# Designing a minibinder against a histidine kinase

The target is a histidine kinase from Alphaproteobacteria.

Target sequence: MIVADILKNKGSSVTMVRPDETALDLSERLRAERIGAAIVSADGHAVDGIISERDLAYGLAAHASRLPTVPVASLMTKVVVFCSPDDPINDVMGVMTQKRIRHLPVKDGDDLVGLISIGDVLKLRLSEMKLEADVLLDYVRVQR

Starting binder: MKREEAFREAEELYKELSKKYDVEPELSFAVAILYMLAAPRLKDEERIDELERFLEKIMEEVSRNPDDAYEIMLAALDEFERRFLEQ

A model of the two together, with the target as the first chain:
Amino acid sequence: MIVADILKNKGSSVTMVRPDETALDLSERLRAERIGAAIVSADGHAVDGIISERDLAYGLAAHASRLPTVPVASLMTKVVVFCSPDDPINDVMGVMTQKRIRHLPVKDGDDLVGLISIGDVLKLRLSEMKLEADVLLDYVRVQR
Amino acid sequence: MKREEAFREAEELYKELSKKYDVEPELSFAVAILYMLAAPRLKDEERIDELERFLEKIMEEVSRNPDDAYEIMLAALDEFERRFLEQ
């Protein structure tokens, strides 16, 4: 299974927020859309960073009562790792665990086509393992 | 372990762990999938007991560290494959 399989089920729309939006604006957006992360983009096209619920949690520790007014740009991850729709899920799983990345933007050439989470990867990986388990059980039945 | 028994044991494991640990249902289900994948391959009860202890340890760690639950589960999948599927 590949990254494109996640996008097929989840959809390819990507939530973007501006670098000058506040942490409060972000938290309202994440809650309203029921998502854990967003792409930060000043122009709506380039990826300036990625920001997540975890960044908000760390931001609370750093800024306390000031957090609601802190700009997204001050909280975001600026060094963004990308994946491709054709990437095998096992490779993506390795990158996410090794680099401790919870969200990966998906690029097809220059086009941002999705944002996948560690939960999405886990769900797909477990689906692969379930298929292997079902095949093993069929093999045992045939040998009877 | 016979195939029909593995299905029943995995279902019971899912129910038991879902009651015992306050974790996302998906993670309890993941543990059941791992049991079904490994248990028919294991030759003796000592290895089955090892599998069960490994799976319960995952749930303990996930429950204790809910903010890191998915990272813990993904890392555990690598160890699971090495310990239970390669032999």

All structures and binding outcomes here are a model's predictions, not laboratory measurements.

## Trial 1: Leu77Arg and Glu81Ala

Both mutations sit in the binder's fourth helix. The original residues have no reliable contacts, because the model cannot confidently place the starting design on the target. The pair makes predicted binding less likely, so the start remains the baseline. Placement is still uncertain, leaving no contacts to explain why.

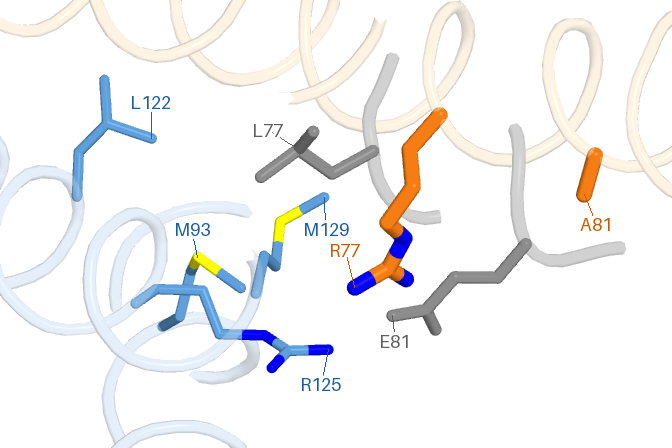
Leu77Arg and Glu81Ala, with old side chains gray, new ones orange, and target residues Met93, Leu122, Arg125 and Met129 blue. Throughout, dashed lines are the polar contacts of just the one model drawn; only those that persist from model to model count as bonds in the text.

## Trial 2: Lys2Asn

The binder's Lys2, a loop residue with no established partner, becomes a neutral asparagine. The model rates binding about equally likely, and the baseline stands. Asn2 makes no consistent contact with the target, which may be why it matters little.

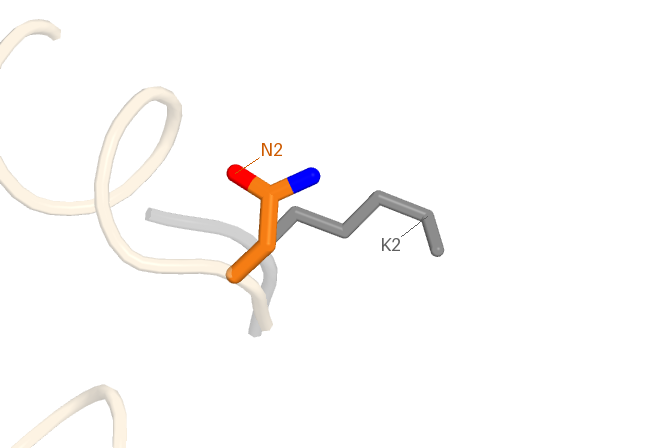
Lys2Asn, with the old binder overlaid on the new pose and no target residue nearby.

## Trial 3: Leu77Arg

Leu77Arg now comes alone, on the same uncertainly placed baseline. By the model it is less likely to bind, and leucine stays. No reliable pose emerges to explain this, though a charge may be unwelcome at a hydrophobic position.

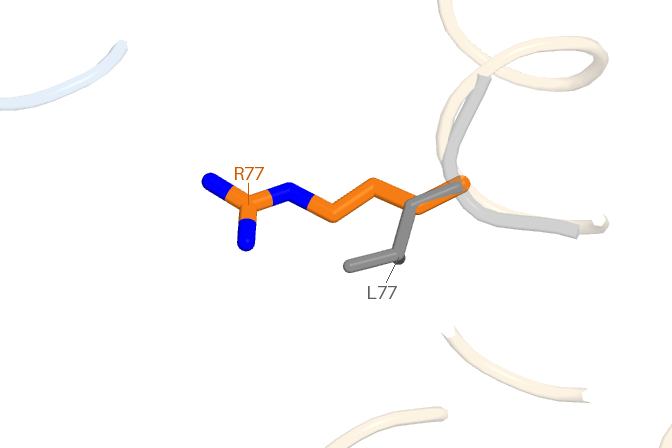
Leu77Arg, with the old binder overlaid on the new pose and no target residue in range.

## Trial 4: Glu26Leu

In the binder's second helix, Glu26, also without defined contacts, becomes leucine. Binding is now more likely in the model, and this becomes the baseline. Leu26 rests against the target's Leu122 and Lys123. Trading a carboxylate for a hydrocarbon probably helps the helix settle onto the target's leucine and the nonpolar stem of its lysine.

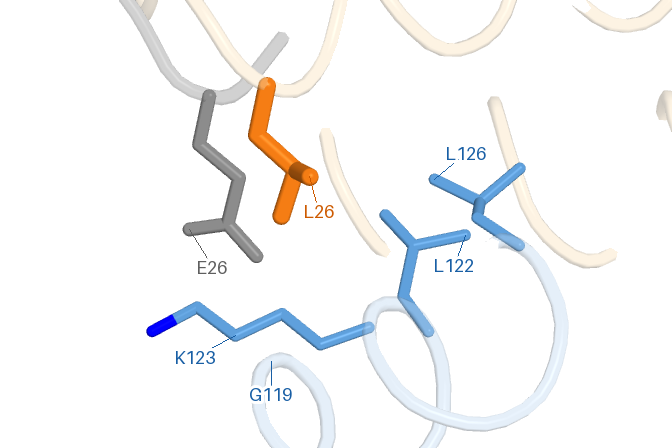
Glu26Leu beside target residues Gly119, Leu122, Lys123 and Leu126.

## Trial 5: Leu37Ile

Farther along that helix, Leu37 touches the target's Met129. Changing it to isoleucine raises the predicted likelihood of binding, and the mutation is kept. Ile37 retains Met129 and adds the target's Lys130, suggesting that branching closer to the backbone fits this surface better.

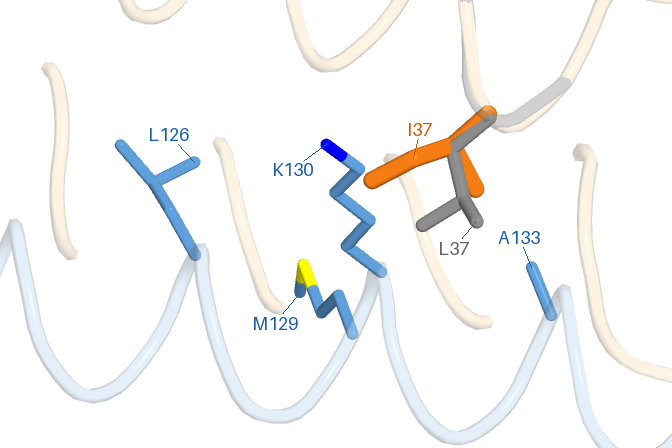
Leu37Ile near target Met129 and Lys130, with the old binder overlaid on the new pose.

## Trial 6: Arg41Met

Methionine replaces the second helix's Arg41, which only grazes the target's Ala133 and Leu136. The model finds this variant less likely to bind, so it is dropped. Yet Met41 meets target Leu136 and Leu137, binder Pro40 reaches Leu137, and binder Arg3 forms a salt bridge with target Asp138. These added contacts do not explain the decline.

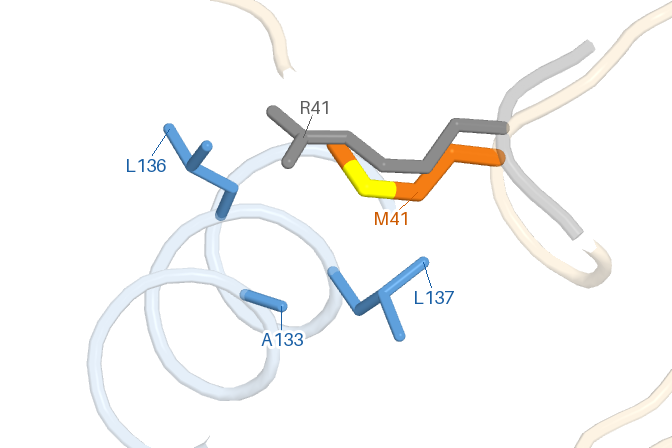
Arg41Met with target residues Ala133, Leu136 and Leu137.

## Trial 7: Arg41Leu

The same lightly engaged arginine becomes leucine. Predicted binding is about as likely as before, and Arg41 stays. Leu41 lies against target Leu136 and Leu137, and the binder's Arg3 and Pro40 gain contacts, while its Leu77 loses target Leu126. Neither hydrophobic replacement suggests that extra packing here pays.

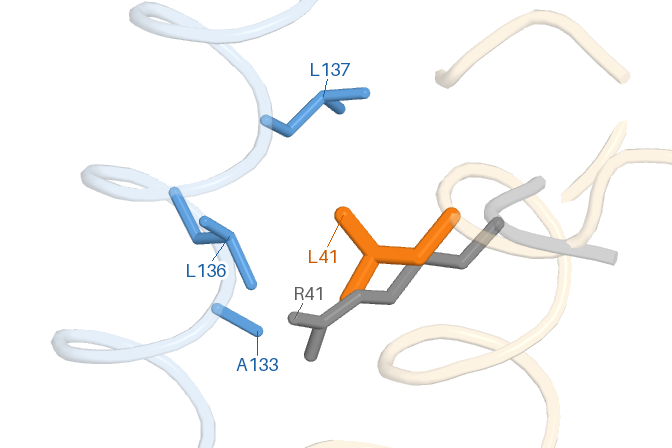
Arg41Leu with target residues Ala133, Leu136 and Leu137.

## Trial 8: Ala69Tyr

Ala69, in the binder's fourth helix, has no lasting contact with the target. With tyrosine there, the design is far less likely to bind, by the model, and is discarded. It can no longer be placed confidently. Perhaps the large ring disturbs the binder's own packing.

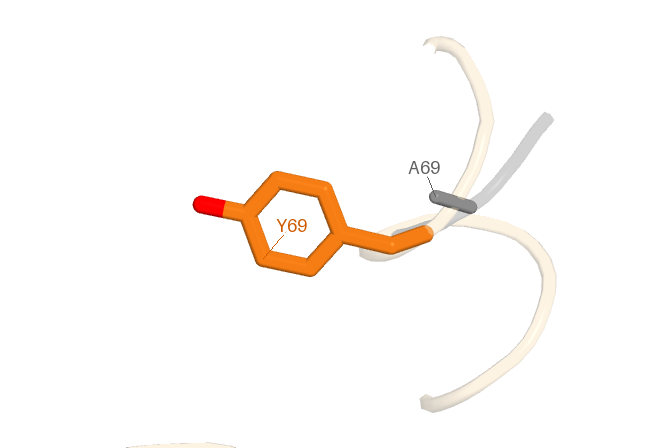
Ala69Tyr, with no target residue close enough to show.

## Trial 9: Ala30Leu and Glu81Arg

The second helix's Ala30 sits against target Leu126, while the binder's Glu81 forms a salt bridge with target Arg125, near the like-charged Glu132. Mutating them to leucine and arginine makes predicted binding far less likely, and neither is kept. The pose becomes uncertain. Crowding at Leu126 or repulsion from Arg125 could be responsible.

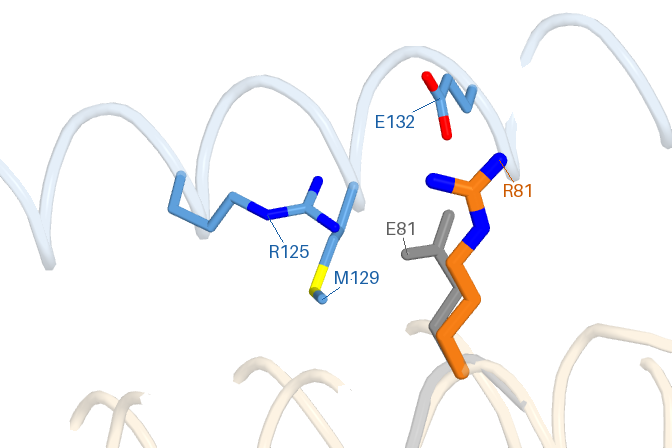
Glu81Arg overlaid on the earlier pose, with target Arg125, Met129 and Glu132.

## Trial 10: Arg3Tyr and Ala30Lys

Tyrosine replaces the first helix's Arg3, which touches target Leu137 near the positive Arg141, and lysine replaces Ala30 beside target Leu126. The modelled chance of binding falls sharply, so the baseline holds. No dependable pose remains. Both variants that enlarge Ala30 fare badly, hinting at tight space, although neither isolates that position.

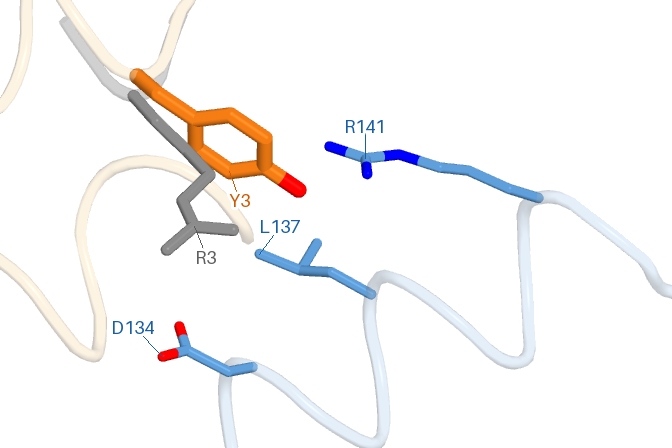
Arg3Tyr overlaid on the earlier pose, with target Asp134, Leu137 and Arg141.

## Trial 11: Tyr70Gln and Glu81Met

In the fourth helix, Tyr70 covers the target's Ile118, Gly119 and Leu122, and Glu81 pairs with its Arg125. With glutamine and methionine in their places, the model considers binding much less likely, and both are dropped. The binder again lacks a clear placement. Removing a ring from a hydrophobic patch is a plausible cause, but the two effects cannot be separated.

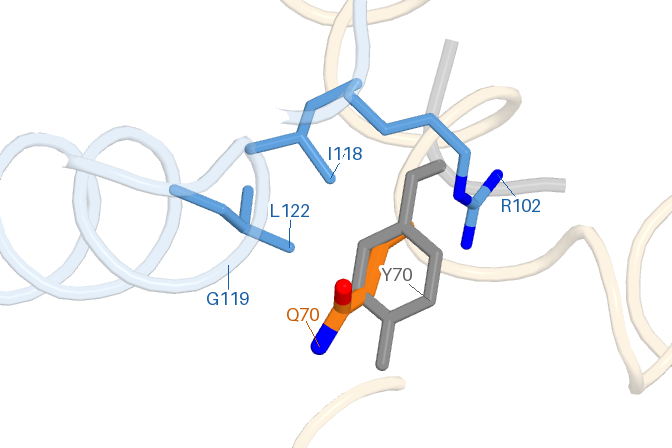
Tyr70Gln with target residues Arg102, Ile118, Gly119 and Leu122.

## Trial 12: Leu77Phe

The binder's Leu77, nestled among target Leu122, Arg125, Leu126 and Met129, becomes phenylalanine. This is less likely to bind in the model, so leucine remains. Phe77 touches the same residues, leaving the loss unexplained by contacts. Since arginine also does worse, the site may prefer leucine's size and shape.

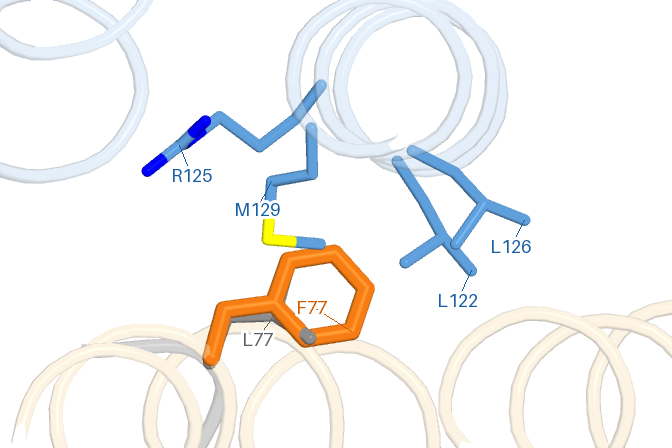
Leu77Phe among target residues Leu122, Arg125, Leu126 and Met129.

## Trial 13: Leu74Phe

One helical turn away, Leu74 contacts the target's Met93, Thr97, Ile118 and Leu122. Phenylalanine here makes binding more likely, by the model, and joins the baseline. Phe74 keeps those partners except Thr97, and binder Glu71 loses target Ile118. The gain may reflect how well the ring fills this hydrophobic patch, since it adds no new partners.

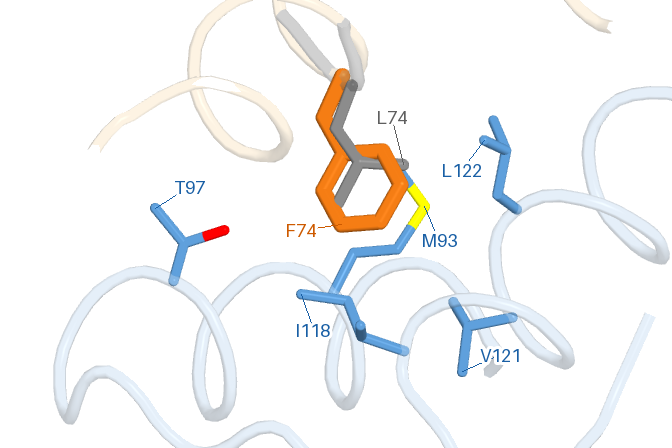
Leu74Phe near target Met93, Thr97, Ile118 and Leu122, with the old binder overlaid on the new pose.

## Trial 14: Tyr70Trp

Tryptophan replaces the binder's Tyr70 over target Ile118, Gly119 and Leu122. The predicted likelihood of binding hardly moves, and tyrosine is retained. Trp70 holds Ile118 and Leu122 but not Gly119, while contacts elsewhere come and go. Either aromatic ring seems able to cover this patch.

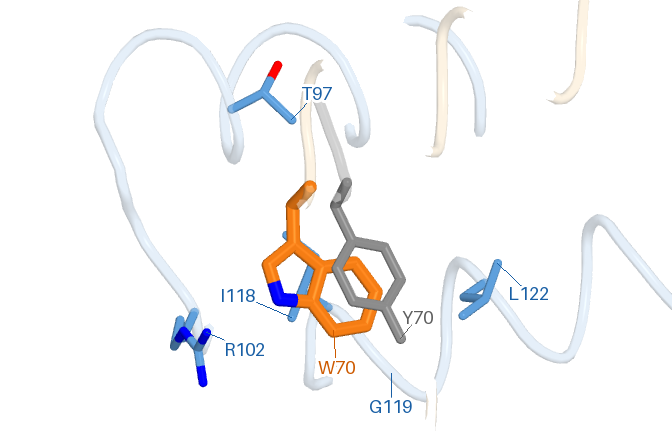
Tyr70Trp with target residues Thr97, Arg102, Ile118, Gly119 and Leu122.

## Trial 15: Arg3His and Glu71Tyr

In the current baseline, binder Arg3 pairs with target Glu132 near Lys130. The fourth helix's Glu71 touches target Thr97 and forms a salt bridge with Arg100. With histidine and tyrosine respectively, the model judges binding more likely, and both carry forward.

His3 only brushes target Asp134, Leu137 and Arg141. Tyr71 lies against target Met96, Thr97, Arg100 and Ile118 and hydrogen-bonds to the backbone of Ile101. A ring tipped with a hydroxyl plausibly suits this junction of helix and loop, though either mutation could contribute.

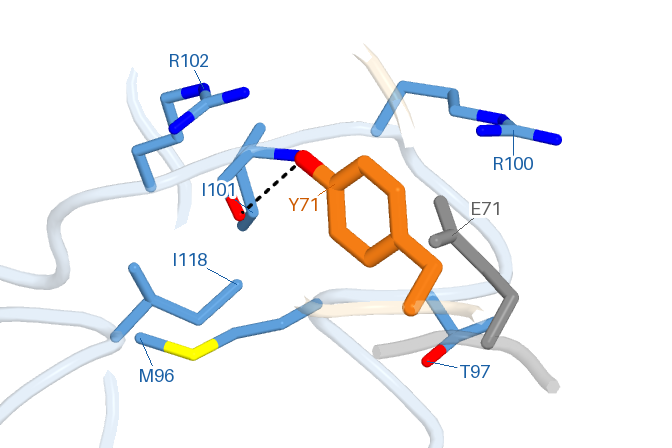
Glu71Tyr with target residues Met96, Thr97, Arg100, Ile101, Arg102 and Ile118.

## Trial 16: Glu86Leu

Glu86, in the binder's tail, has no regular partner on the target. Swapping in leucine leaves predicted binding about as likely, and the baseline is unchanged. Leu86 finds no partner either, so the position probably lies outside the interface.

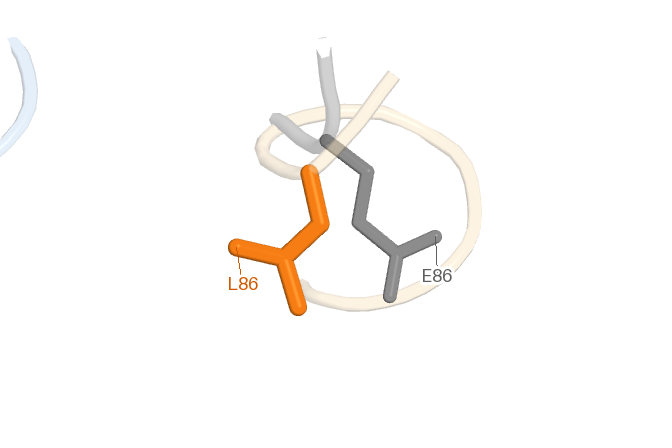
Glu86Leu, with no target residue near enough to draw.

## Trial 17: Glu81Trp

The binder's Glu81, still paired with target Arg125 and close to Glu132, becomes tryptophan. The model sees binding as neither more nor less likely, so glutamate stays. Trp81 leans on target Met129, Glu132 and Ala133, while binder Arg41 gains contact with Ala133 and a salt bridge to Asp134. New contacts and reduced repulsion may offset the lost pairing with Arg125.

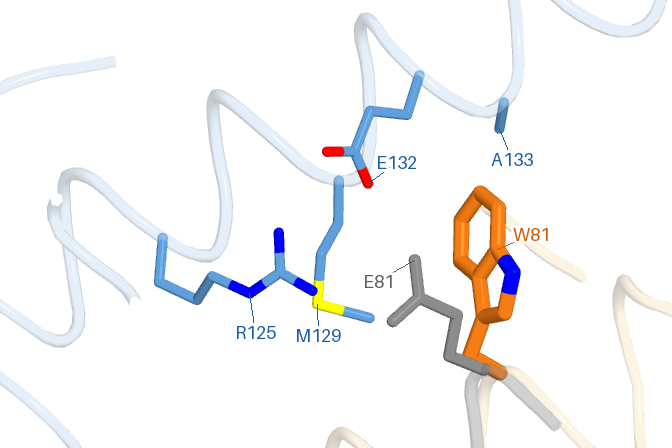
Glu81Trp with target residues Arg125, Met129, Glu132 and Ala133.

## Trial 18: Tyr71Ala

Alanine replaces the binder's Tyr71, which spans target Met96, Thr97, Arg100 and Ile118 and bonds to Ile101's backbone. Binding becomes less likely, by the model, and tyrosine is kept. Ala71 reaches only Thr97, and binder Asp67 loses its backbone hydrogen bond to target Arg102. New contacts elsewhere, including salt bridges, apparently cannot compensate, supporting a role for the tyrosine itself.

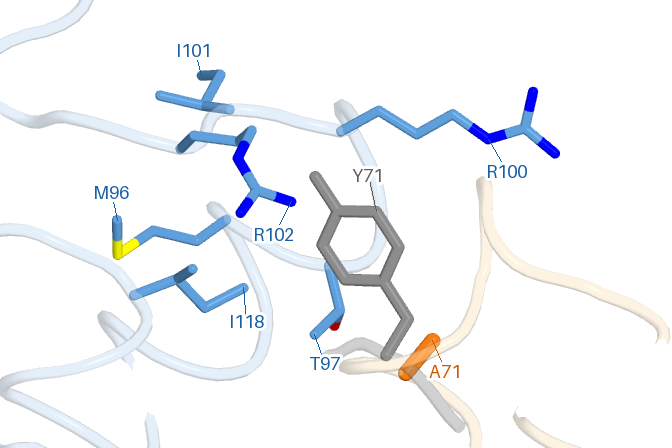
Tyr71Ala with target residues Met96, Thr97, Arg100, Ile101, Arg102 and Ile118.

## The final design

The best design, from trial 15, carries Arg3His, Glu26Leu, Leu37Ile, Glu71Tyr and Leu74Phe. The model places it confidently and finds it far more likely to bind than the start.

Final sequence: MKHEEAFREAEELYKELSKKYDVEPLLSFAVAILYMIAAPRLKDEERIDELERFLEKIMEEVSRNPDDAYYIMFAALDEFERRFLEQ

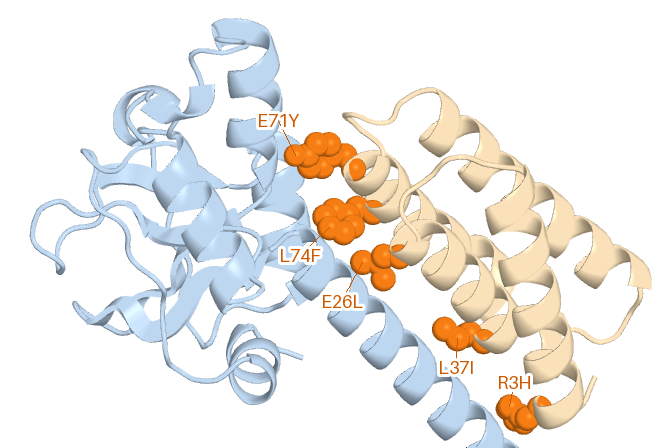
The final complex, with the target pale blue, the binder pale orange and mutated side chains as orange spheres.

## What this target wants from a binder

The predictions favor hydrophobic coverage of the target helix from Ile118 to Lys130. On the binder's second helix, that means leucine at 26 against target Leu122 and Lys123, and isoleucine at 37 against Met129 and Lys130. Between them, binder Ala30, Ile33 and Leu34 meet target Leu126, and position 30 probably needs to stay small.

On the fourth helix, they favor aromatic rings around target Ile118: tyrosine or tryptophan at 70, phenylalanine at 74, and tyrosine at 71, which also reaches the target's loop backbone. Position 77 does better with leucine than with phenylalanine or arginine.

Modelled salt bridges line the edges, joining binder Asp67, Asp68 and Glu81 to target Arg54, Arg100 and Arg125 respectively. The aspartates are untested, and Glu81 can give way to tryptophan.

The predictions argue against a bulky ring at 69, alanine at 71, methionine at 41 and, less certainly, losing the ring at 70. Extra contacts alone do not reliably improve predicted binding, and the fit of each side chain to its own patch appears to matter more.